User: Which surface of the target does this 90-residue minibinder cover?

The target, an ACT domain-containing protein from Alteromonadaceae: MSGETDLSCLLRRLSPALQPGEFVFCSVDETTLARLDMACIHGLFRETQGITVIVLTSYATRMGLAGEGPFCCITCEVHSSLSAVVLTAAIATRLTAVGVSANVVAAYHHDHIFVPVSDVSLAVQTLKALSAAY

The starting binder: MAFSVTFDHDGRRYQLMAVVARGRLAVTVSDADDGRIPRVFVASPNPDGFTLDADNLYSSDDDDDDDLLEAAFDAAEDLLAALGIPLTRS

Structure prediction before any mutation:
């Protein structure tokens, strides 16, 4: 039964981890995508207007890609589909409360929380404090 | 996508935030002054909106304050109704 699950246990296991590097979100077409090394693509989403790829800023510069950023990426482990949504909601609540705008990519093994580079210190401290308070 | 409202309960101010993620609606109930999150509840989609399952309540304290949970449900229902999204209980 998942009704009265210990939220403190879930939040203590948040395990926020700042990833190395800075990232950009770029919109590309199929021709451009074909030029990119798949090993350098950290995320890919097909949309009506094009293909969004998430890459390191240095790679985007080398390949001549324009995009939105730069962002830092903080990861949090995903344990189950239900607990994942609870943790995503808690993350969003706390980052919103401190004025940090975040792009959350909910992946199979981690939530990937992309925040502007200028907000990374505040975001990391906020998520660490969230975890430590429980 | 996130939406929020505040409400008062037993002389304390709470912030309620509704977050849609991974195909579900999660509602956090935060103390507006210190930011602690005593409750999170999760609702699953149905054809018209979302259904709250009482089994999907997460608590961070030992307090069995059912009155807080009821106030939070009412606030969530009102918030979502203003957005045209029915919230029902199973």
């Amino acid at each position: 039964m998942s009704g009265e699950t210990d939220l403190s246990c879930l939040l203590r296991r948040l395990s926020p981890a700042l990833q190395p590097g800075e990232f950009v979100f770029c919109s590309v077409d199929e021709t451009t995508l074909a030029r990119l090394d798949m090993a350098c693509i950290h995320g890919l989403f097909r949309e009506t207007q094009g293909i969004t790829v998430i890459v390191l800023t240095s790679y985007a510069t080398r390949m001549g890609l324009a995009g939105e950023g730069p962002f830092c990426c903080i990861t949090c482990e995903v344990h189950s589909s239900l607990s994942a949504v609870v943790l995503t909601a808690a993350i969003a609540t706390r980052l919103t409360a401190v004025g940090v705008s975040a792009n959350v990519v909910a992946a199979y093994h981690h939530d990937h929380i992309f925040v502007p580079v200028s907000d990374v210190s505040l975001a990391v401290q906020t998520l660490k404090a969230l975890s430590a308070a429980y | 996508m996130a939406f929020s409202v505040t409400f008062d309960h037993d002389g304390r101010r709470y912030q309620l935030m509704a977050v849609v993620a991974r195909g579900r609606l999660a509602v956090t109930v935060s103390d507006a002054d210190d930011g602690r999150i005593p409750r999170v509840f999760v609702a699953s989609p149905n054809p018209d909106g979302f259904t709250l399952d009482a089994d999907n309540l997460y608590s961070s304290d030992d307090d069995d304050d059912d009155d807080l949970l009821e106030a939070a449900f009412d606030a969530a229902e009102d918030l979502l109704a203003a957005l045209g999204i029915p919230l029902t209980r199973s």

Advisor: Its strands lie across a largely nonpolar helical face, from the target's Leu82 to Thr96, and reach Leu7 near the N-terminus. Its loops meet the target's Asp111 and Tyr134. All structures and binding outcomes here are computed, and none has been measured.

User: If the binder's Arg22 goes to Ala, Arg24 to Glu and Ser60 to Asp, does binding suffer?

Advisor: Yes, severely, by prediction. Originally, Arg22 forms a salt bridge with the target's Asp111, Arg24 rests on its Val85, and Ser60 hydrogen-bonds to its Ser8. The candidate has no reliable pose, so the shift toward negative charge is only a possible cause.

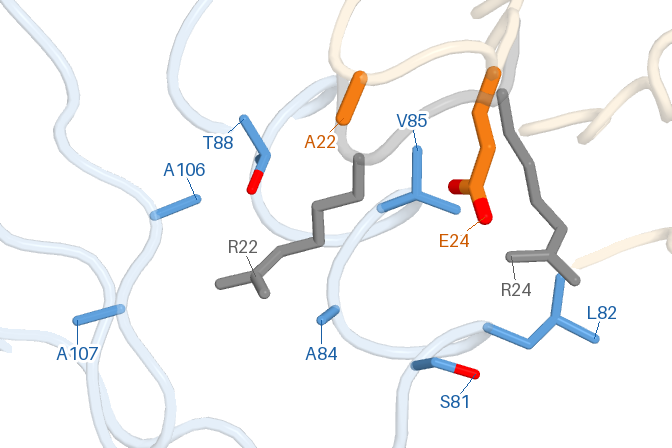
Arg22 to Ala and Arg24 to Glu, overlaid on the earlier pose near the target's Ala84 and Val85, with old side chains gray, new ones orange and target residues blue. Only one of the repeated predictions is pictured each time, with dashes for its possible hydrogen bonds; the text follows the consensus of the predictions, so the two can differ.

User: Say what Met17 to Gln, Arg22 to Tyr and Leu57 to Ala do to the interaction.

Advisor: They loosen it in the prediction. Met17 starts against the target's Thr93 and Thr96, and Leu57 pairs backbones with its Thr5. Gln is more polar and Tyr cannot form Arg22's salt bridge, but the new arrangement is too uncertain to assign blame.

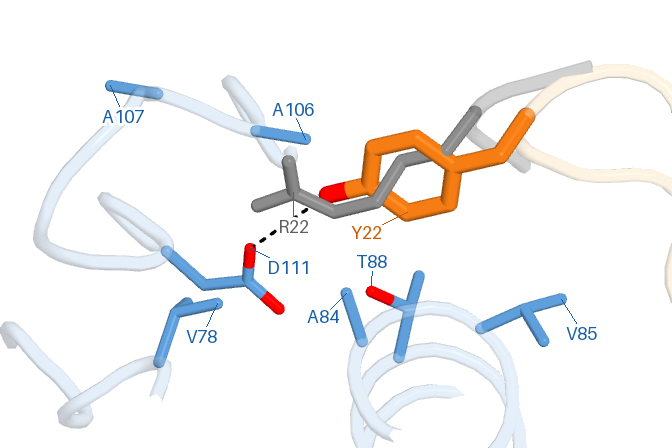
Arg22 to Tyr near the target's Ala84, Ala106 and Asp111.

User: Where does a candidate with Ala54 to Leu, Asp55 to Ile and Ser60 to Met stand against the running best?

Advisor: Far behind in predicted binding, with no dependable pose. The original residues 54 and 55 only graze the target's N-terminus, while Ser60 sits against its Leu7 and Tyr134. Three greasier side chains may not suit these loops.

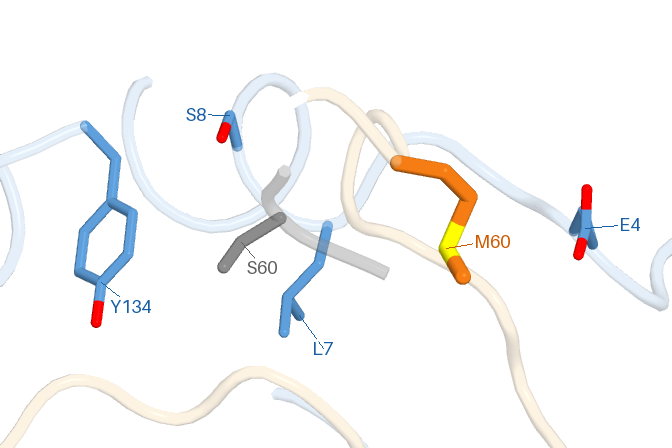
Ser60 to Met, overlaid on the earlier pose near the target's Leu7, Ser8 and Tyr134.

User: Do Ser60 to Val and Asp64 to Arg strengthen the binder's hold?

Advisor: No, predicted binding stays roughly where it is. Val60 keeps the packing but loses the hydrogen bond to the target's Ser8. Arg64 turns a like-charge encounter with the target's Glu4 into a salt bridge. These effects may cancel, and the starting design remains the running best.

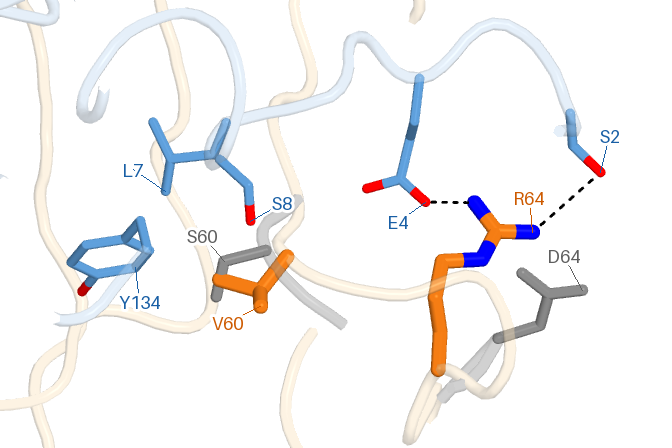
Ser60 to Val and Asp64 to Arg near the target's Glu4, Leu7 and Ser8.

User: After Arg22 to Lys, Thr28 to Gln and Ser59 to Asp, does the binder attach better?

Advisor: No, it is expected to attach far less well. Lys retains the charge, but Gln lengthens a side chain lying against the target's Ala89 and Thr93. Asp, a poor strand former, replaces a residue that pairs backbones with the target's Thr5 and Leu7. No credible pose emerges to separate these effects.

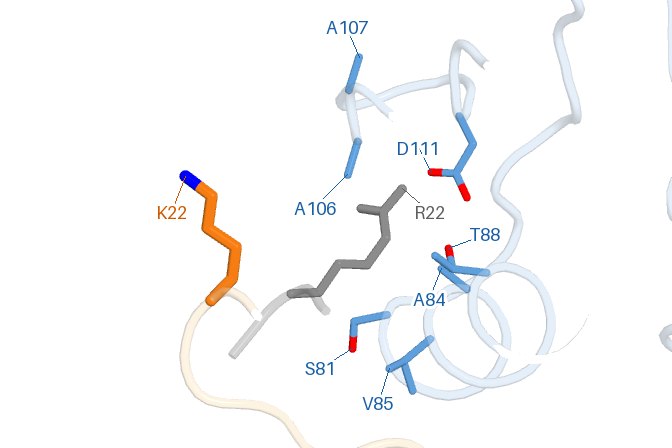
Arg22 to Lys, overlaid on the earlier pose near the target's Ala106 and Asp111.

User: Assess whether Ala21 to Val, Ser30 to Thr and Val40 to Ile gain or lose affinity.

Advisor: They are predicted to gain affinity. Val21 adds the target's Val85 to its contact with Thr88, and Ile40 reaches the target's Ala90 while keeping Leu7 and Val86. Thr30, like Ser, only brushes the target. Slightly larger branched side chains plausibly fill gaps over the helix. All three carry forward.

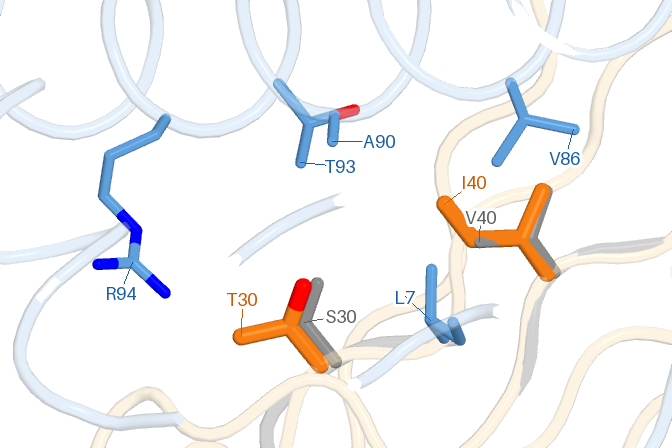
Val40 to Ile and Ser30 to Thr near the target's Val86, Ala90 and Thr93.

User: Would binding suffer with Val42 to Ala and Asp64 to Leu?

Advisor: Yes, the predicted loss is large, and the pose becomes uncertain. Val42 covers the target's Leu82 and Val85, whereas Asp64 now has no lasting contact. Shrinking that nonpolar contact is the likelier cause.

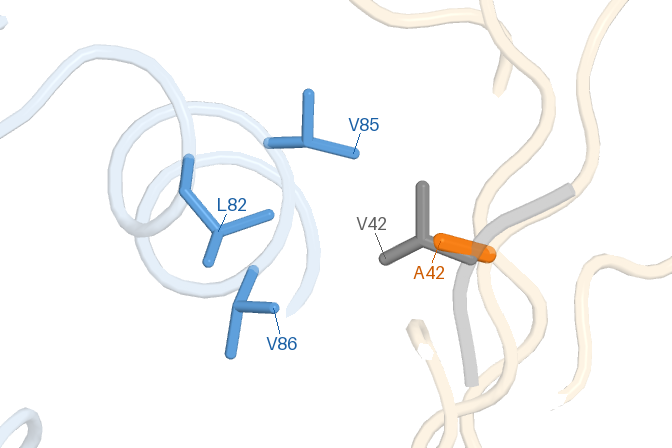
Val42 to Ala near the target's Leu82, Val85 and Val86.

User: What do Val19 to Met and Arg39 to Phe do to the interaction?

Advisor: They tighten it in the model. The longer, flexible Met19 keeps the target's Ala89 and extends to Ala92, small residues that leave room above the helix. Phe39, like Arg, merely skims the target's Leu7. Neither substitution is isolated, and both join the running best.

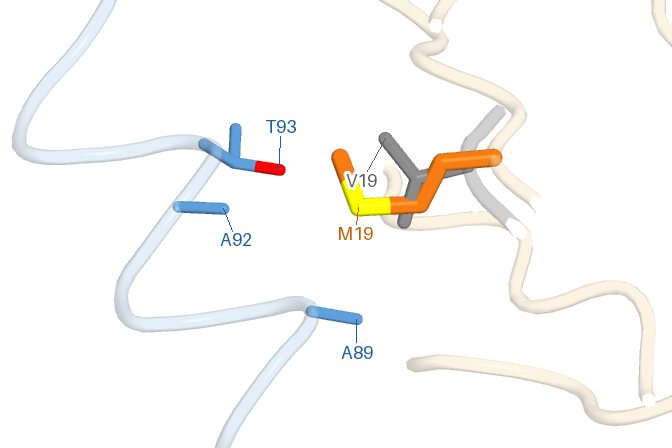
Val19 to Met near the target's Ala89, Ala92 and Thr93.

User: Where do Met19 to Asn, Val21 to Tyr and Asn56 to Asp leave the binder?

Advisor: Far behind the running best, as computed. Asn19 loses the target's Ala89 and Ala92, Tyr21 keeps Thr88 but loses Val85, and Asp56 slips away from Leu82. Polar or bulky replacements seem to match this nonpolar face poorly.

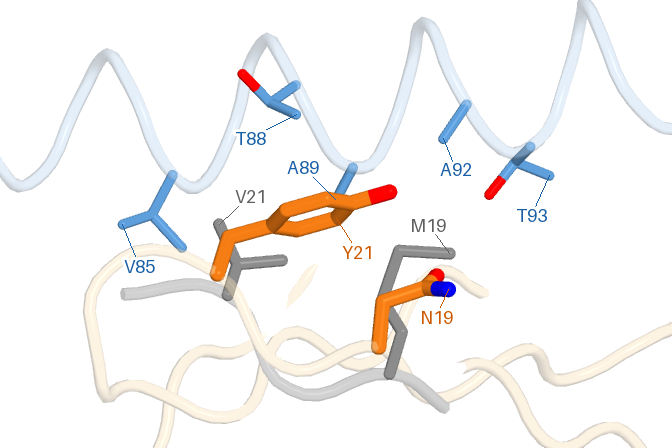
Val21 to Tyr and Met19 to Asn near the target's Val85, Thr88 and Ala89.

User: Do Asp34 to Thr and Ser59 to Thr strengthen binding?

Advisor: No, the prediction hardly moves. Residue 34 makes no steady contact either way. Thr59 keeps the backbone hydrogen bond to the target's Leu7 but drops the one to Thr5, apparently at little cost. Neither is kept.

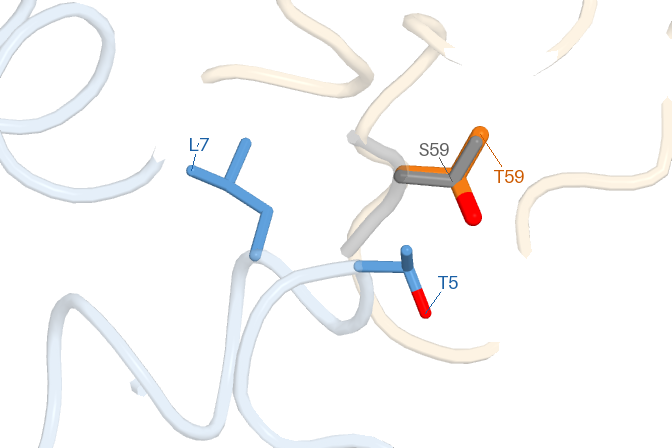
Ser59 to Thr beside the target's Thr5 and Leu7.

User: Does the binder attach better after Thr28 to Val and Asp55 to Glu?

Advisor: No, less well, by prediction. Val28 adds the target's Ala89 to its Thr93 contact, but the binder's Met19 loses Ala92, and residue 55 loses its faint touch on the target's Thr5. These mixed changes do not clearly explain the decline.

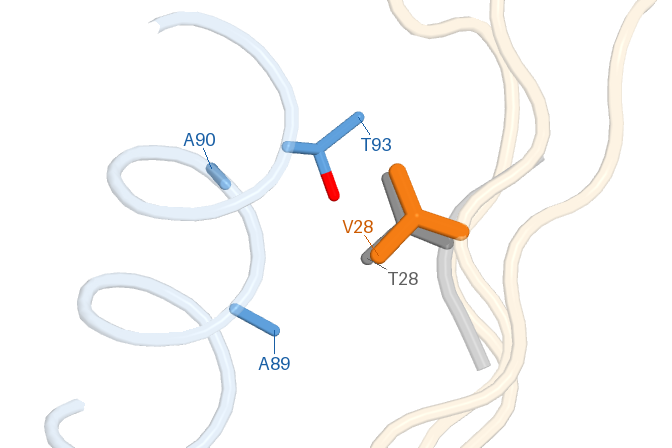
Thr28 to Val near the target's Ala89 and Thr93.

User: Is affinity likely to rise or fall with Ala26 to Lys, Thr30 to Arg and Tyr58 to Trp?

Advisor: It is predicted to fall sharply, leaving no trustworthy pose. Residues 26 and 30 lie just off the target's helix, where long charged chains may not fit. Tyr58 nestles among the target's Thr5, Leu7, Leu10 and Val86, which Trp could crowd.

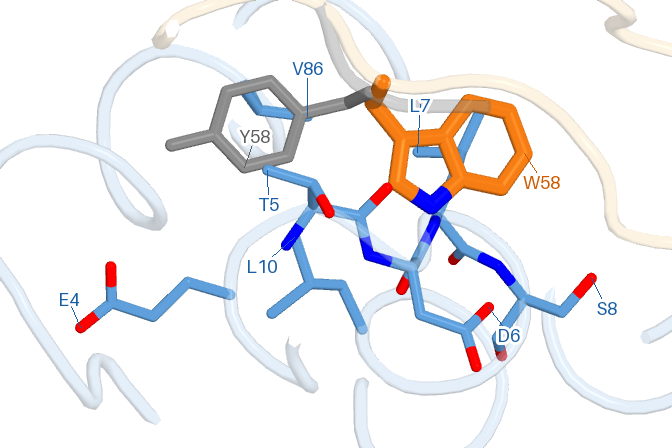
Tyr58 to Trp, overlaid on the earlier pose near the target's Leu7, Leu10 and Val86.

User: If Thr28 goes to Val, Val29 to Ile and Asp55 to Lys, does binding suffer?

Advisor: Yes, modelled binding weakens. Val28 again gains the target's Ala89, residue 29 stays clear of the interface, and Lys55 only grazes the target's Ser2 and Gly3. The binder's Met19 loses Ala92 and its Arg22 loses a hydrogen bond to the target's Ala107, but the cause is unresolved.

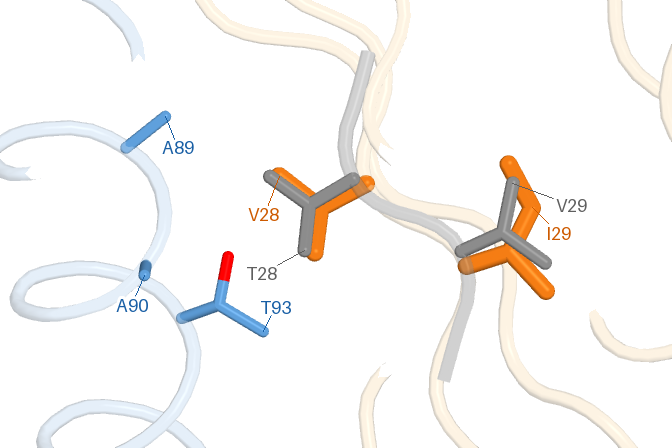
Thr28 to Val and Val29 to Ile, with the target's Ala89, Ala90 and Thr93.

User: Say what Ile40 to Leu, Leu57 to Tyr and Ser60 to Arg do to the interaction.

Advisor: They loosen it greatly in the prediction, and no pose is convincing. Leu branches differently from Ile40, which fits against the target's Leu7, Val86 and Ala90. Arg may be too large for Ser60's place beside the target's Tyr134. Leu57 has little contact to lose.

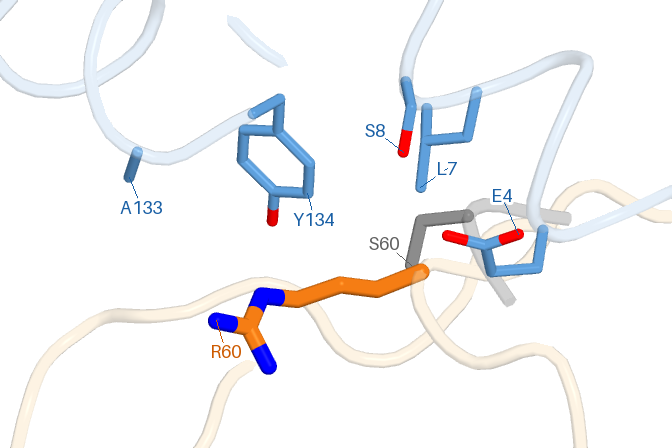
Ser60 to Arg near the target's Leu7, Ser8 and Tyr134.

User: How does a candidate with Arg22 to Asn and Thr28 to Leu compare with the running best?

Advisor: It is computed to fall far behind. Asn22 gives up the salt bridge to the target's Asp111 and hydrogen bonds to its Ala106 and Ala107. Leu28 gains the target's Ala89, but the binder's Met17, Met19 and Ile40 each lose a helix contact, suggesting that Leu may prop the surfaces apart.

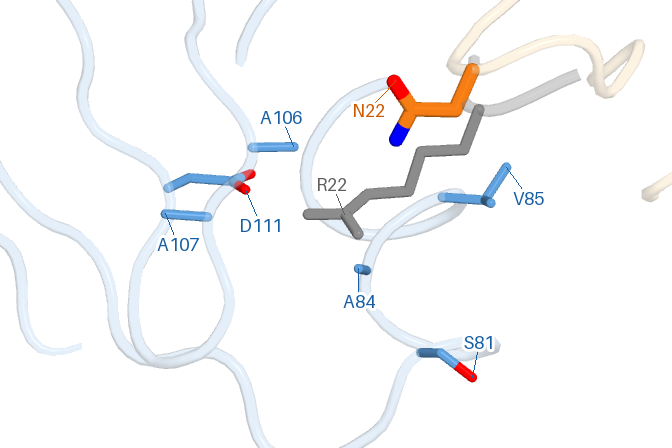
Arg22 to Asn near the target's Ala106, Ala107 and Asp111.

User: Do Ala2 to Met, Thr28 to Val and Asp64 to Arg strengthen the hold?

Advisor: Yes, predicted binding strengthens, and all three carry forward. Unlike Ala, Met2 reaches the target's Ala92 and Thr96, while the binder's Met19 gives up Ala92. Val28 adds the target's Ala89, and Arg64 makes no steady contact. Both earlier Val28 candidates also lose Met19's contact, so Met2 covering that spot may make the difference.

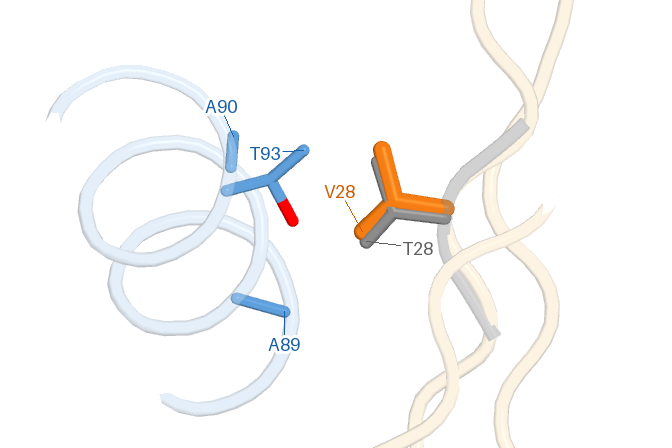
Thr28 to Val beside the target's Ala89, Ala90 and Thr93.

User: After Asp55 to Glu, Asn56 to Lys and Ser60 to Val, does it attach better?

Advisor: No, much less well in the model. Glu55, previously out of contact, brings a charge against the target's nonpolar Val86. Residue 56 shifts from grazing the target's Leu82 to grazing Leu7, and residue 60 loses its light contacts. The binder's distant Met2 and Met17 also lose packing, suggesting a shifted pose.

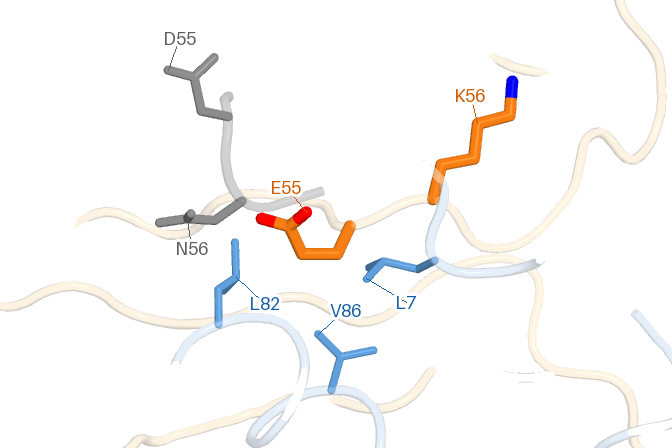
Asp55 to Glu and Asn56 to Lys near the target's Leu7, Leu82 and Val86, with the old binder overlaid on the new pose.

User: Assess whether Met17 to Trp, Arg22 to Thr and Asp61 to Glu gain or lose affinity.

Advisor: Neither; predicted affinity holds, and they are not kept. Trp17 still rests on the target's Thr93, and residue 61 stays out of contact. Thr22 loses the salt bridge to the target's Asp111 and nearly all its packing. Arg22 therefore looks replaceable here, unless the other substitutions compensate.

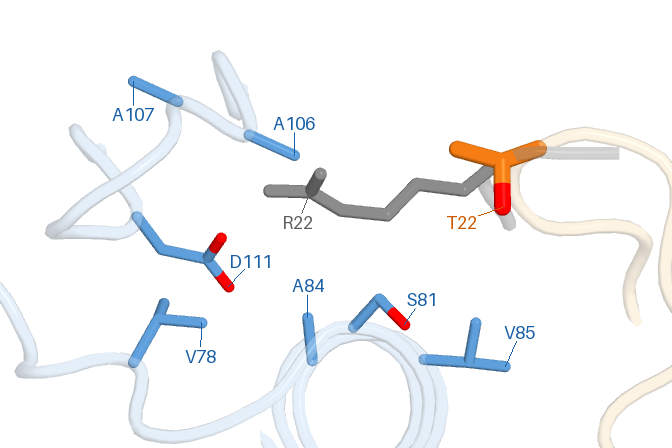
Arg22 to Thr near the target's Val85, Ala106 and Asp111.

User: Would binding suffer with Arg36 to Leu, Ile37 to Tyr and Phe39 to Leu?

Advisor: No, it is predicted to hold steady. Leu36 keeps the target's Tyr134, and residue 39 still only skims its Leu7. Tyr37 trades the target's Leu7 for Ala90, Thr93, Arg94 and Leu130, adding backbone-directed hydrogen bonds. The extra contacts bring no clear benefit, so the running best stands.

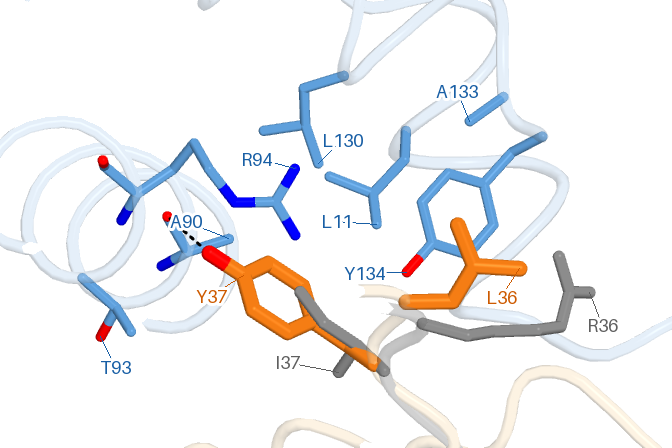
Ile37 to Tyr and Arg36 to Leu near the target's Arg94, Leu130 and Tyr134.

User: Which design is best overall, and what does this target want?

Advisor: The best combines Ala2 to Met, Val19 to Met, Ala21 to Val, Thr28 to Val, Ser30 to Thr, Arg39 to Phe, Val40 to Ile and Asp64 to Arg. Its predicted binding is far better than the start's, with a confidently modelled interface.

Its sequence: MMFSVTFDHDGRRYQLMAMVVRGRLAVVVTDADDGRIPFIFVASPNPDGFTLDADNLYSSDDDRDDDLLEAAFDAAEDLLAALGIPLTRS

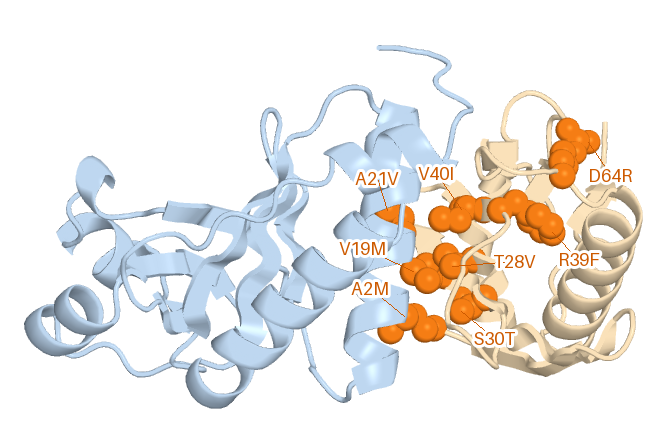
The final complex, with the target pale blue, the binder pale orange and the substituted side chains as orange spheres.

The predictions favor moderately sized nonpolar side chains over the target's helix from Leu82 to Thr96: flexible Met at binder positions 2, 17 and 19, and branched Val or Ile at 21, 28, 40 and 42. They favor keeping Tyr58 against the target's Leu7, Leu10 and Val86, with Ser59 pairing backbones alongside. Arg22 complements the target's Asp111, though it does not appear essential.

Since the substitutions come in groups, the cautions are inferences. The predictions disfavor shrinking binder position 42, putting polar or bulky residues at 19 and 21, lengthening 28, adding long charged chains at 26 and 30, replacing Asp55, and placing large or charged residues at 60.